# Substitutions in a minibinder against an actinomycete HAD family hydrolase

## The starting interface

The design is a 66-residue minibinder, and its target is a HAD family hydrolase from Actinomycetes, possibly one domain of it.

Target sequence: MAAYRRFWEPHTITDPQVRPVWEGLRERGLRVGVLSNTIWSRDYHREIFERDGVLDLLDADLYSSEIDHVKPHPEAFRAICRALGVEPEAAVYVGDRMFEDVHGPQQVGMRAIWVPHSTLPENQKVEVTAVPDARAHELLDVLSVVDGWLADARG

Starting binder: GLEDYRDWNPLSIKKMDRYAGYNFFRLRFENGASLVVQVSDAQIEDARERLREFAALHEGVDLNLE

Structure prediction before any mutation:
């Protein structure tokens, strides 16, 4: 039990681009949320975010370990949208899994930005034909994509 | 696979809602971890058998695979 907790805590860090992206989204008037398929608790993830100085940038966070549904089930996406106080059609999901992070949010009317840097084993892939609304090479690209969509909405 | 978790003590294994031809089973462990196993409709009975076998390796598992 104690040795187990020690092994997991030292090995996880927040991506350094998370802070500038989350700050940038908030500057644009957007709320920021996390919806994660994870075996670990909310407290586990929040301890990492707090250590890395980004917890205060979150408006809502839901983890599959603590809710009734997991991505790509529609209720997982509806739940995070409710927690953020936004309609799915006014929300964007960012992730690296086609089934969970592109198909899933699109089924409830969210847009999906795909960040193709996953190292998933091929034997765990799910066949899916979803087309992301945009691609991001790195997390910072999300701000440019969102800027384009906000400009289109004004026009 | 489940073999990665054989040293952990499951408290419960319960079926979650099906989606898009996939079935989901949640394993809650004594150490606080929550694992979800995703299987297709075609593989659900094989998955139930494997989950029953996993539960049988431990005592007092709250099991609901329906």

Structures and changes in binding are all computational predictions, and none has been confirmed by measurement.

The binder lays three strands against a surface made mostly of loops. On strand 1, Tyr19 lies against target Pro72, His73, Pro74, Phe99 and His103. On strand 2, Phe24 meets target Val70, while Arg26 and Arg28 hydrogen-bond to the target backbone at Ser64, Ser65 and Ile67. On strand 3, Ser34 pairs backbone to backbone with target Ile39, and Ala33 rests on target Trp40.

Every substitution is in the binder. Each trial is built on and compared with the reference, the best design up to that point.

## The strands and the Trp8 loop

Trial 1 is p.Ala33Met, whose predicted binding falls far below the reference's. The small Ala33 sits against target Trp40 in the starting design, and the methionine variant has no reliable placement on the target. The longer side chain may be hard to accommodate in this particular sequence.

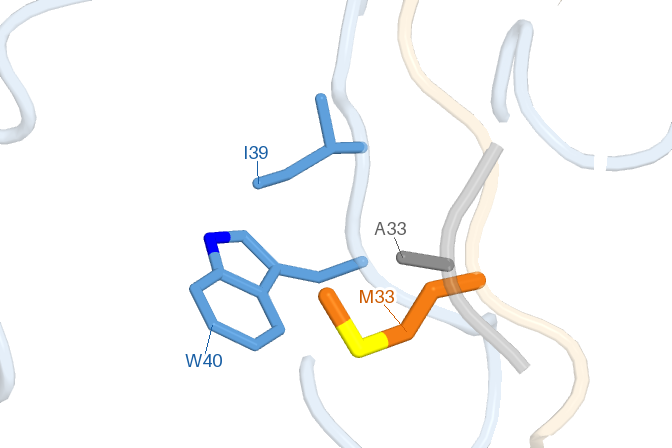
Close-up of p.Ala33Met by target Ile39 and Trp40, with the old side chain gray, the new one orange and target residues blue. The close-ups each come from a single predicted structure, whose polar contacts are dashed; the text follows the consensus of the predictions, so the two can differ.

In trial 2, with p.Phe24Tyr, the binder is predicted to bind more tightly. Both rings lie against target Val70, so the contacts do not explain the gain. Tyrosine keeps the aromatic surface and adds a hydroxyl, but no new hydrogen bond appears. This variant becomes the reference.

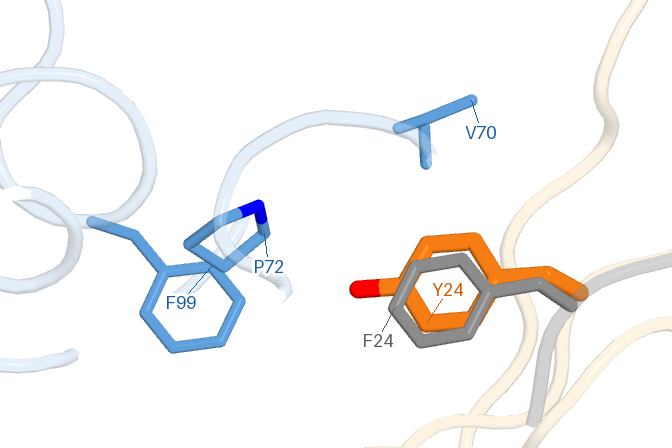
Binder p.Phe24Tyr beside target Val70, Pro72 and Phe99.

The p.Gln38His mutant of trial 3 is expected to bind less avidly than the reference. Gln38, on strand 3, grazes target Phe99, Glu100, Lys125 and Val126, whereas histidine only brushes Val126. Here the ring seems to give up loose contacts without finding a firm one, and glutamine stays.

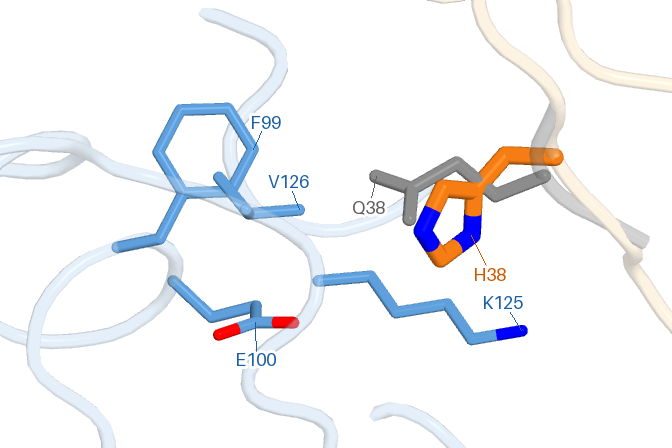
Binder p.Gln38His with target Phe99, Glu100, Lys125 and Val126.

Trial 4 is p.Trp8Tyr, and all told it is predicted to bind much more weakly. Binder Trp8 reaches from a loop to cover target Ile39 and Trp40, while the tyrosine variant cannot be docked with confidence. A smaller ring with a polar tip may cover this hydrophobic patch less well.

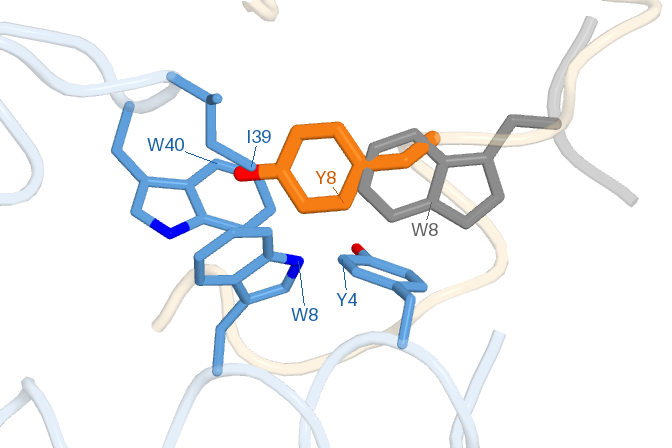
Binder p.Trp8Tyr, overlaid on the earlier design's pose, with target Tyr4, Trp8, Ile39 and Trp40.

Trial 5 combines p.Tyr19Phe, p.Tyr22Phe and p.Tyr24Phe, and relative to the reference it is expected to bind far worse. In the reference, Tyr19 hydrogen-bonds to target His103, Tyr22 lies on target Phe99 and Val126, and Tyr24 meets target Val70. With the hydroxyls removed, the binding mode becomes uncertain. Losing the bond to His103 is a plausible cause, but the trial cannot separate the substitutions.

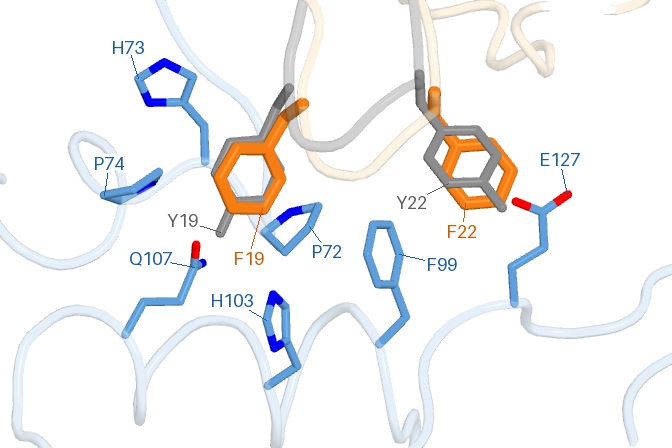
Binder p.Tyr19Phe and p.Tyr22Phe with target Pro72, His73, Pro74, Phe99, His103, Gln107 and Glu127.

## Along the target loop from Ser64 to His73

Trial 6 brings together p.Asp17Phe, p.Gly32Asp and p.Ala33Met, and its predicted annotation is affinity-enhancing. Asp17, on strand 1, touches and hydrogen-bonds to target His69. Phenylalanine gives up that bond but spreads over target His69, Val70 and His73, a surface suited to a flat nonpolar ring. In the loop before strand 3, Gly32 skims target Ile39, and its replacement skims target Ser41 and Ser65. Met33 rests on target Trp40, as alanine does.

Elsewhere, binder Met16 shifts from target His69 to Val70, and binder Trp8 leaves target Ile39 and Trp40. The broader contact at position 17 may contribute, though no substitution can take sole credit. Methionine at 33, so costly in trial 1, is tolerated in this setting. All three are carried into the new reference, where binder Tyr24 lies against target Pro72.

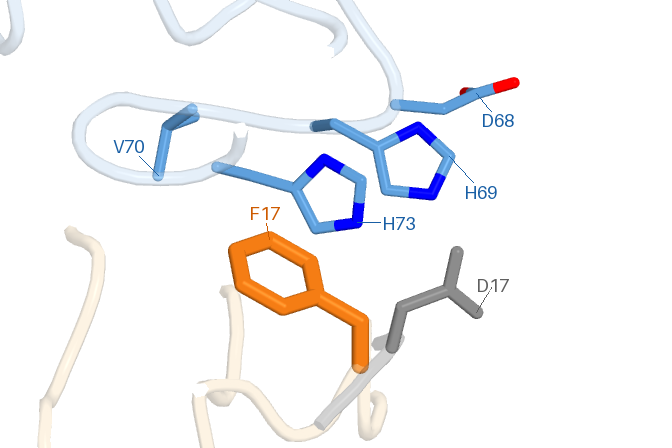
Binder p.Asp17Phe beside target Asp68, His69, Val70 and His73.

Trial 7 combines p.Phe17Met, p.Tyr24Lys and p.Arg26Asn, and is predicted to underperform the reference by a wide margin. No dependable complex emerges. The variant removes the rings that meet target His69, Val70, His73 and Pro72, and asparagine is probably too short to reach the backbone of target Ser64 and Ile67 as arginine does. Any of these could be responsible.

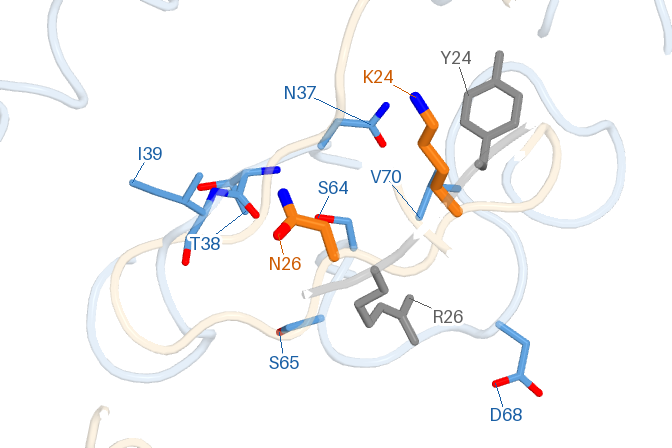
Binder p.Tyr24Lys and p.Arg26Asn, overlaid on the earlier design's pose, with target Asn37, Thr38, Ile39, Ser64, Ser65, Asp68 and Val70.

In trial 8, with p.Phe17Met, p.Arg26Ala and p.Leu35Ile, the modelled binder appears to bind far less tightly. Its position on the target is unresolved. The ring at 17 is again gone, and alanine has no side-chain donor for the backbone of target Ser64 and Ile67. Leu35 only grazes target Ile39 in the reference, and the effect of isoleucine there cannot be singled out.

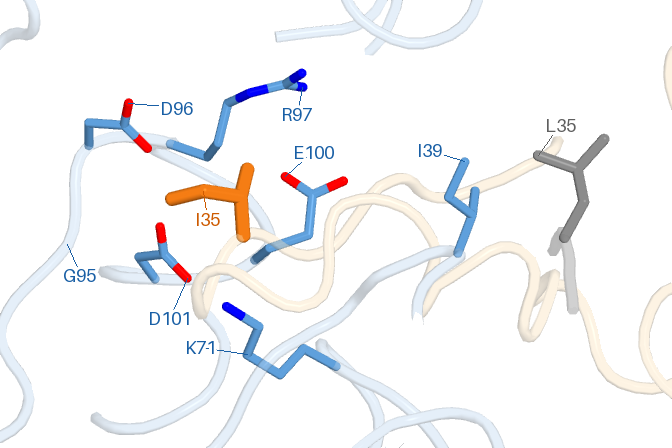
Binder p.Leu35Ile, overlaid on the earlier design's pose, with target Ile39, Lys71, Gly95, Asp96, Arg97, Glu100 and Asp101.

## Around target Pro72

The p.Tyr19Glu mutant of trial 9 is expected to bind far less avidly than the reference. Tyr19 nestles among target Pro72, His73, Pro74, Phe99 and His103, hydrogen-bonding to the last, while the glutamate variant has no trustworthy pose. Glutamate can accept hydrogen bonds, but it probably cannot replace an aromatic face among these rings, and burying its charge would be costly.

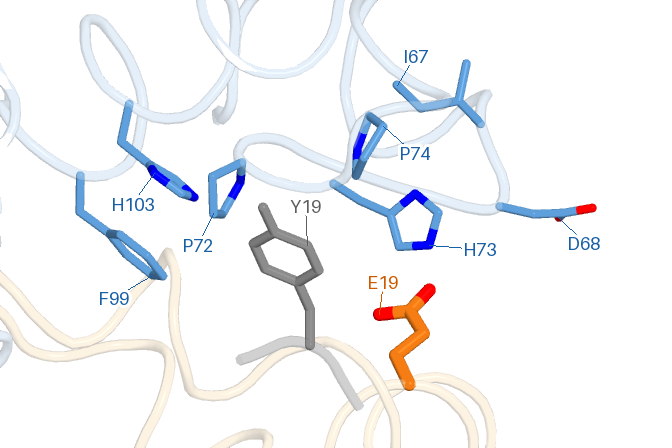
Binder p.Tyr19Glu, overlaid on the earlier design's pose, with target Ile67, Asp68, Pro72, His73, Pro74, Phe99 and His103.

Trial 10 is p.Tyr24Phe alone, and all told its computed binding is much weaker. Tyr24 rests on target Pro72, and restoring phenylalanine leaves the binder without a convincing placement. This agrees with trial 2 in favoring the hydroxyl, although the contacts still show no hydrogen bond to account for it.

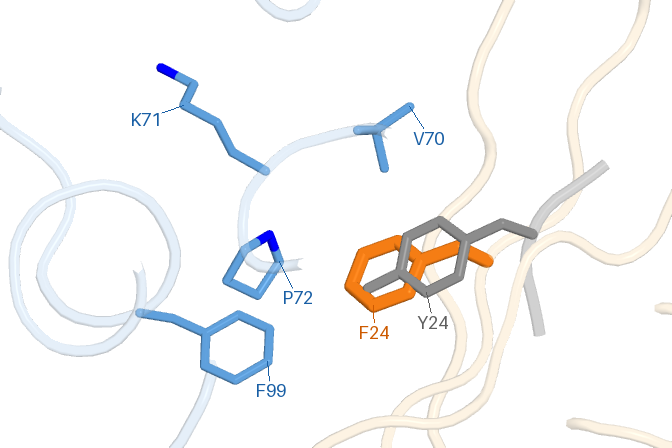
Binder p.Tyr24Phe with target Val70, Lys71, Pro72 and Phe99.

Trial 11 combines p.Phe17Asp, p.Asn23Asp and p.Tyr24Phe, and relative to the reference it is predicted to bind far worse. Asp17 recovers the hydrogen bond to target His69 but lacks the ring's contacts with target Val70 and His73. Phe24 loses target Pro72 and finds no lasting partner, and position 23 has none before or after. Binder Ser34 gains contact with target Ser65, which does not compensate. The lost aromatic packing is a likely cause, and trial 10 suggests that p.Tyr24Phe could suffice by itself.

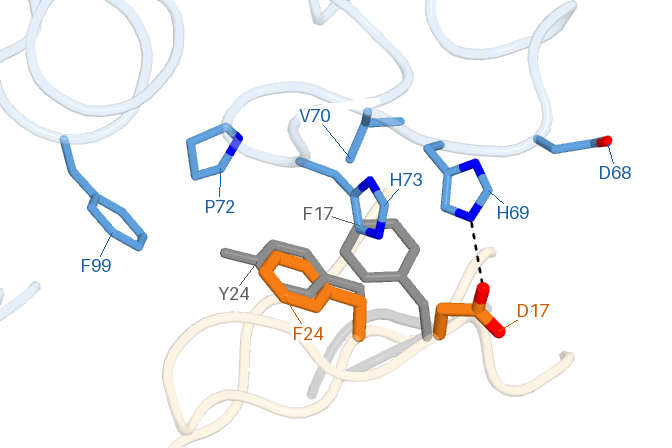
Binder p.Phe17Asp and p.Tyr24Phe with target Asp68, His69, Val70, Pro72, His73 and Phe99.

## Strand 3

Trial 12 is p.Leu35Gly, and its predicted annotation is strongly affinity-reducing. Leu35 makes only glancing contact with target Ile39, so direct contacts hardly explain why the variant cannot be placed reliably. Glycine favors strands poorly and may loosen the segment where binder Ser34 pairs with the target backbone.

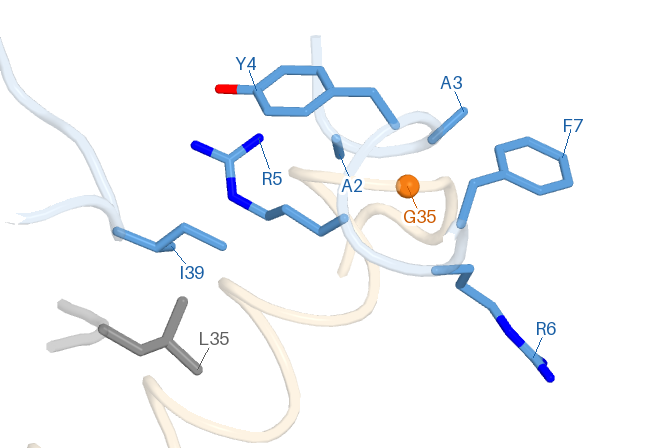
Binder p.Leu35Gly, overlaid on the earlier design's pose, with target Ala2, Ala3, Tyr4, Arg5, Arg6, Phe7 and Ile39.

Trial 13 returns to p.Gln38His, and this variant's predicted binding outperforms the reference's. Gln38 only brushes target Phe99, Glu100 and Val126. Histidine now settles against target Gln124 and Val126 and hydrogen-bonds to the Gln124 backbone, while binder Met16 loses its contact with target Val70. The same substitution finds no such bond in trial 3, so the changes from trial 6 may have positioned the ring to make it. His38 is carried forward.

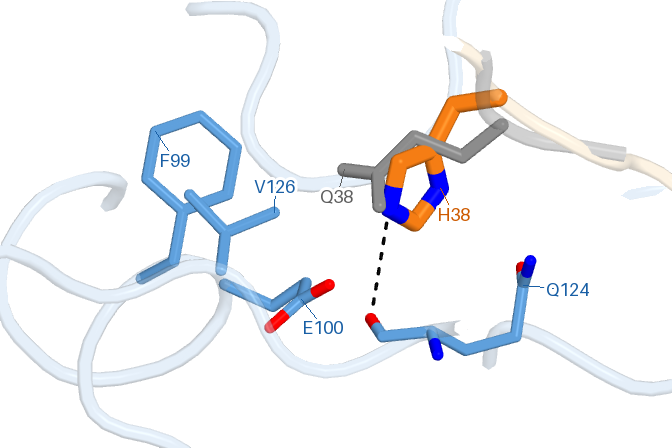
Binder p.Gln38His with target Phe99, Glu100, Gln124 and Val126.

## Strands 1 and 2

In trial 14, with p.Tyr19Glu, p.Arg26Ala and p.Arg28Gln, the binder is predicted to bind far less tightly. It has no well-defined pose. The substitutions remove the ring beside target His103 and the arginines that bond to the backbone of target Ser64, Ser65 and Ile67. Since p.Tyr19Glu is very damaging alone in trial 9, this says little about either arginine.

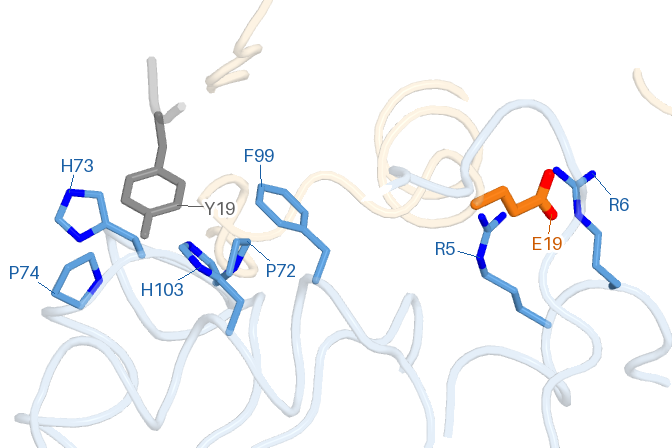
Binder p.Tyr19Glu, overlaid on the earlier design's pose, with target Arg5, Arg6, Pro72, His73, Pro74, Phe99 and His103.

Trial 15 combines p.Phe17Tyr, p.Tyr19Arg and p.Asn31His, a mutant expected to bind much less avidly than the reference. Its docking is uncertain. Position 17 gains a hydroxyl near target His69, Val70 and His73, and the loop residue Asn31, which skims target Ser41, becomes a ring. A flexible, charged arginine may fit the Tyr19 site poorly, but the individual effects are unknown.

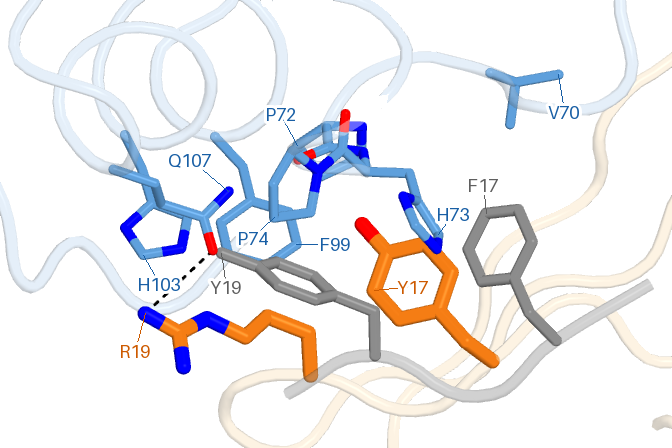
Binder p.Tyr19Arg and p.Phe17Tyr with target Val70, Pro72, His73, Pro74, Phe99, His103 and Gln107.

Trial 16 is p.Phe17Leu, and all told it is predicted to bind much more weakly. Phe17 spans target His69, Val70 and His73, whereas the leucine variant yields no credible arrangement. Leucine is also nonpolar, so hydrophobicity alone seems insufficient. The breadth and flatness of the ring probably matter.

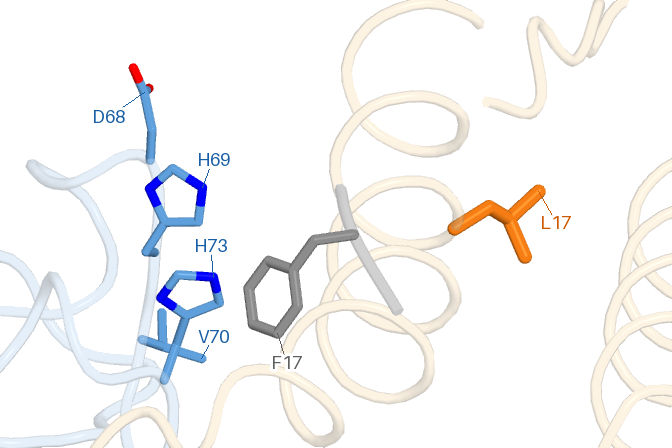
Binder p.Phe17Leu, overlaid on the earlier design's pose, with target Asp68, His69, Val70 and His73.

Trial 17 is p.Arg26His, which relative to the reference is expected to bind far worse. Arg26 hydrogen-bonds to the backbone of target Ser64 and Ile67, while histidine merely leans on target Ser65. Arginine's reach and multiple donors probably suit the carbonyls of this loop. That would also fit the variants carrying asparagine or alanine here, though those have other substitutions too.

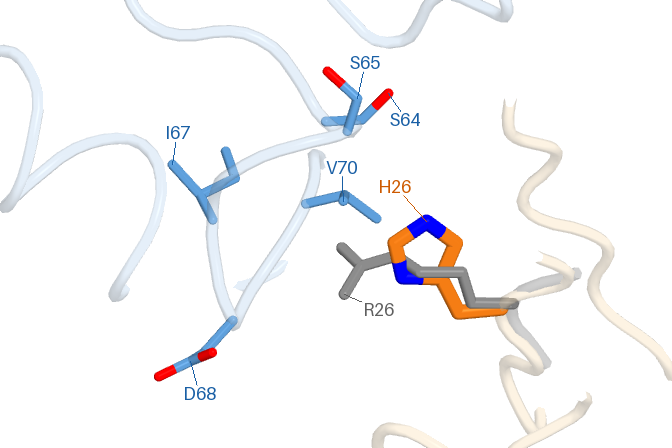
Binder p.Arg26His with target Ser64, Ser65, Ile67, Asp68 and Val70.

## What the target wants from a binder

The best design is the trial 13 variant, carrying p.Asp17Phe, p.Phe24Tyr, p.Gly32Asp, p.Ala33Met and p.Gln38His. Its interface is modelled with confidence, and its predicted binding is far better than the starting design's.

Final binder: GLEDYRDWNPLSIKKMFRYAGYNYFRLRFENDMSLVVHVSDAQIEDARERLREFAALHEGVDLNLE

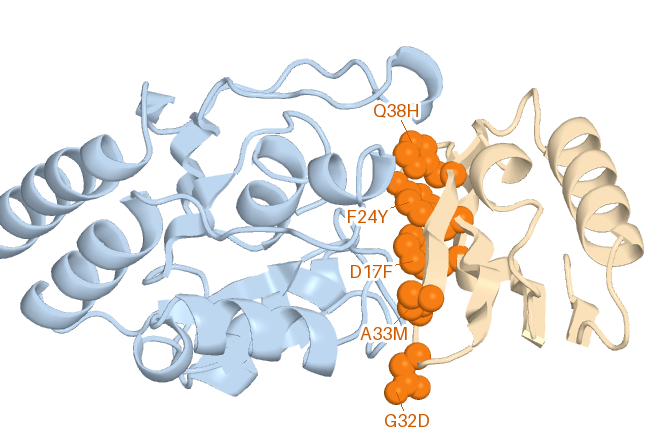
The whole final complex, with the target pale blue, the binder pale orange and side chains that differ from the start as orange spheres.

The predictions favor aromatic side chains along the target loop from His69 to His73. These are binder Phe17 across target His69, Val70 and His73, binder Tyr24 on target Pro72, and binder Tyr19 among target Pro72, His73, Pro74, Phe99 and His103, bonded to the last.

They also favor hydrogen bonds to the target backbone, from binder Arg26 to Ser64 and Ile67 and, where the ring can reach, from binder His38 to Gln124. Binder Arg28 and Ser34 bond to the backbone of target Ser65 and Ile39 respectively, but neither is tested alone. Nonpolar contacts complete the interface, with binder Trp8, Ala20, Tyr22, Met33 and Val36 meeting target Ile39, Phe99, Val126, Trp40 and Val70, in that order.

The predictions argue against tyrosine at binder position 8, leucine at 17, glutamate at 19, phenylalanine at 24, histidine at 26 and glycine at 35. Met33 and His38 depend on context: each lowers predicted binding in an earlier sequence yet belongs to the final design, so both are best judged alongside the rest of the binder.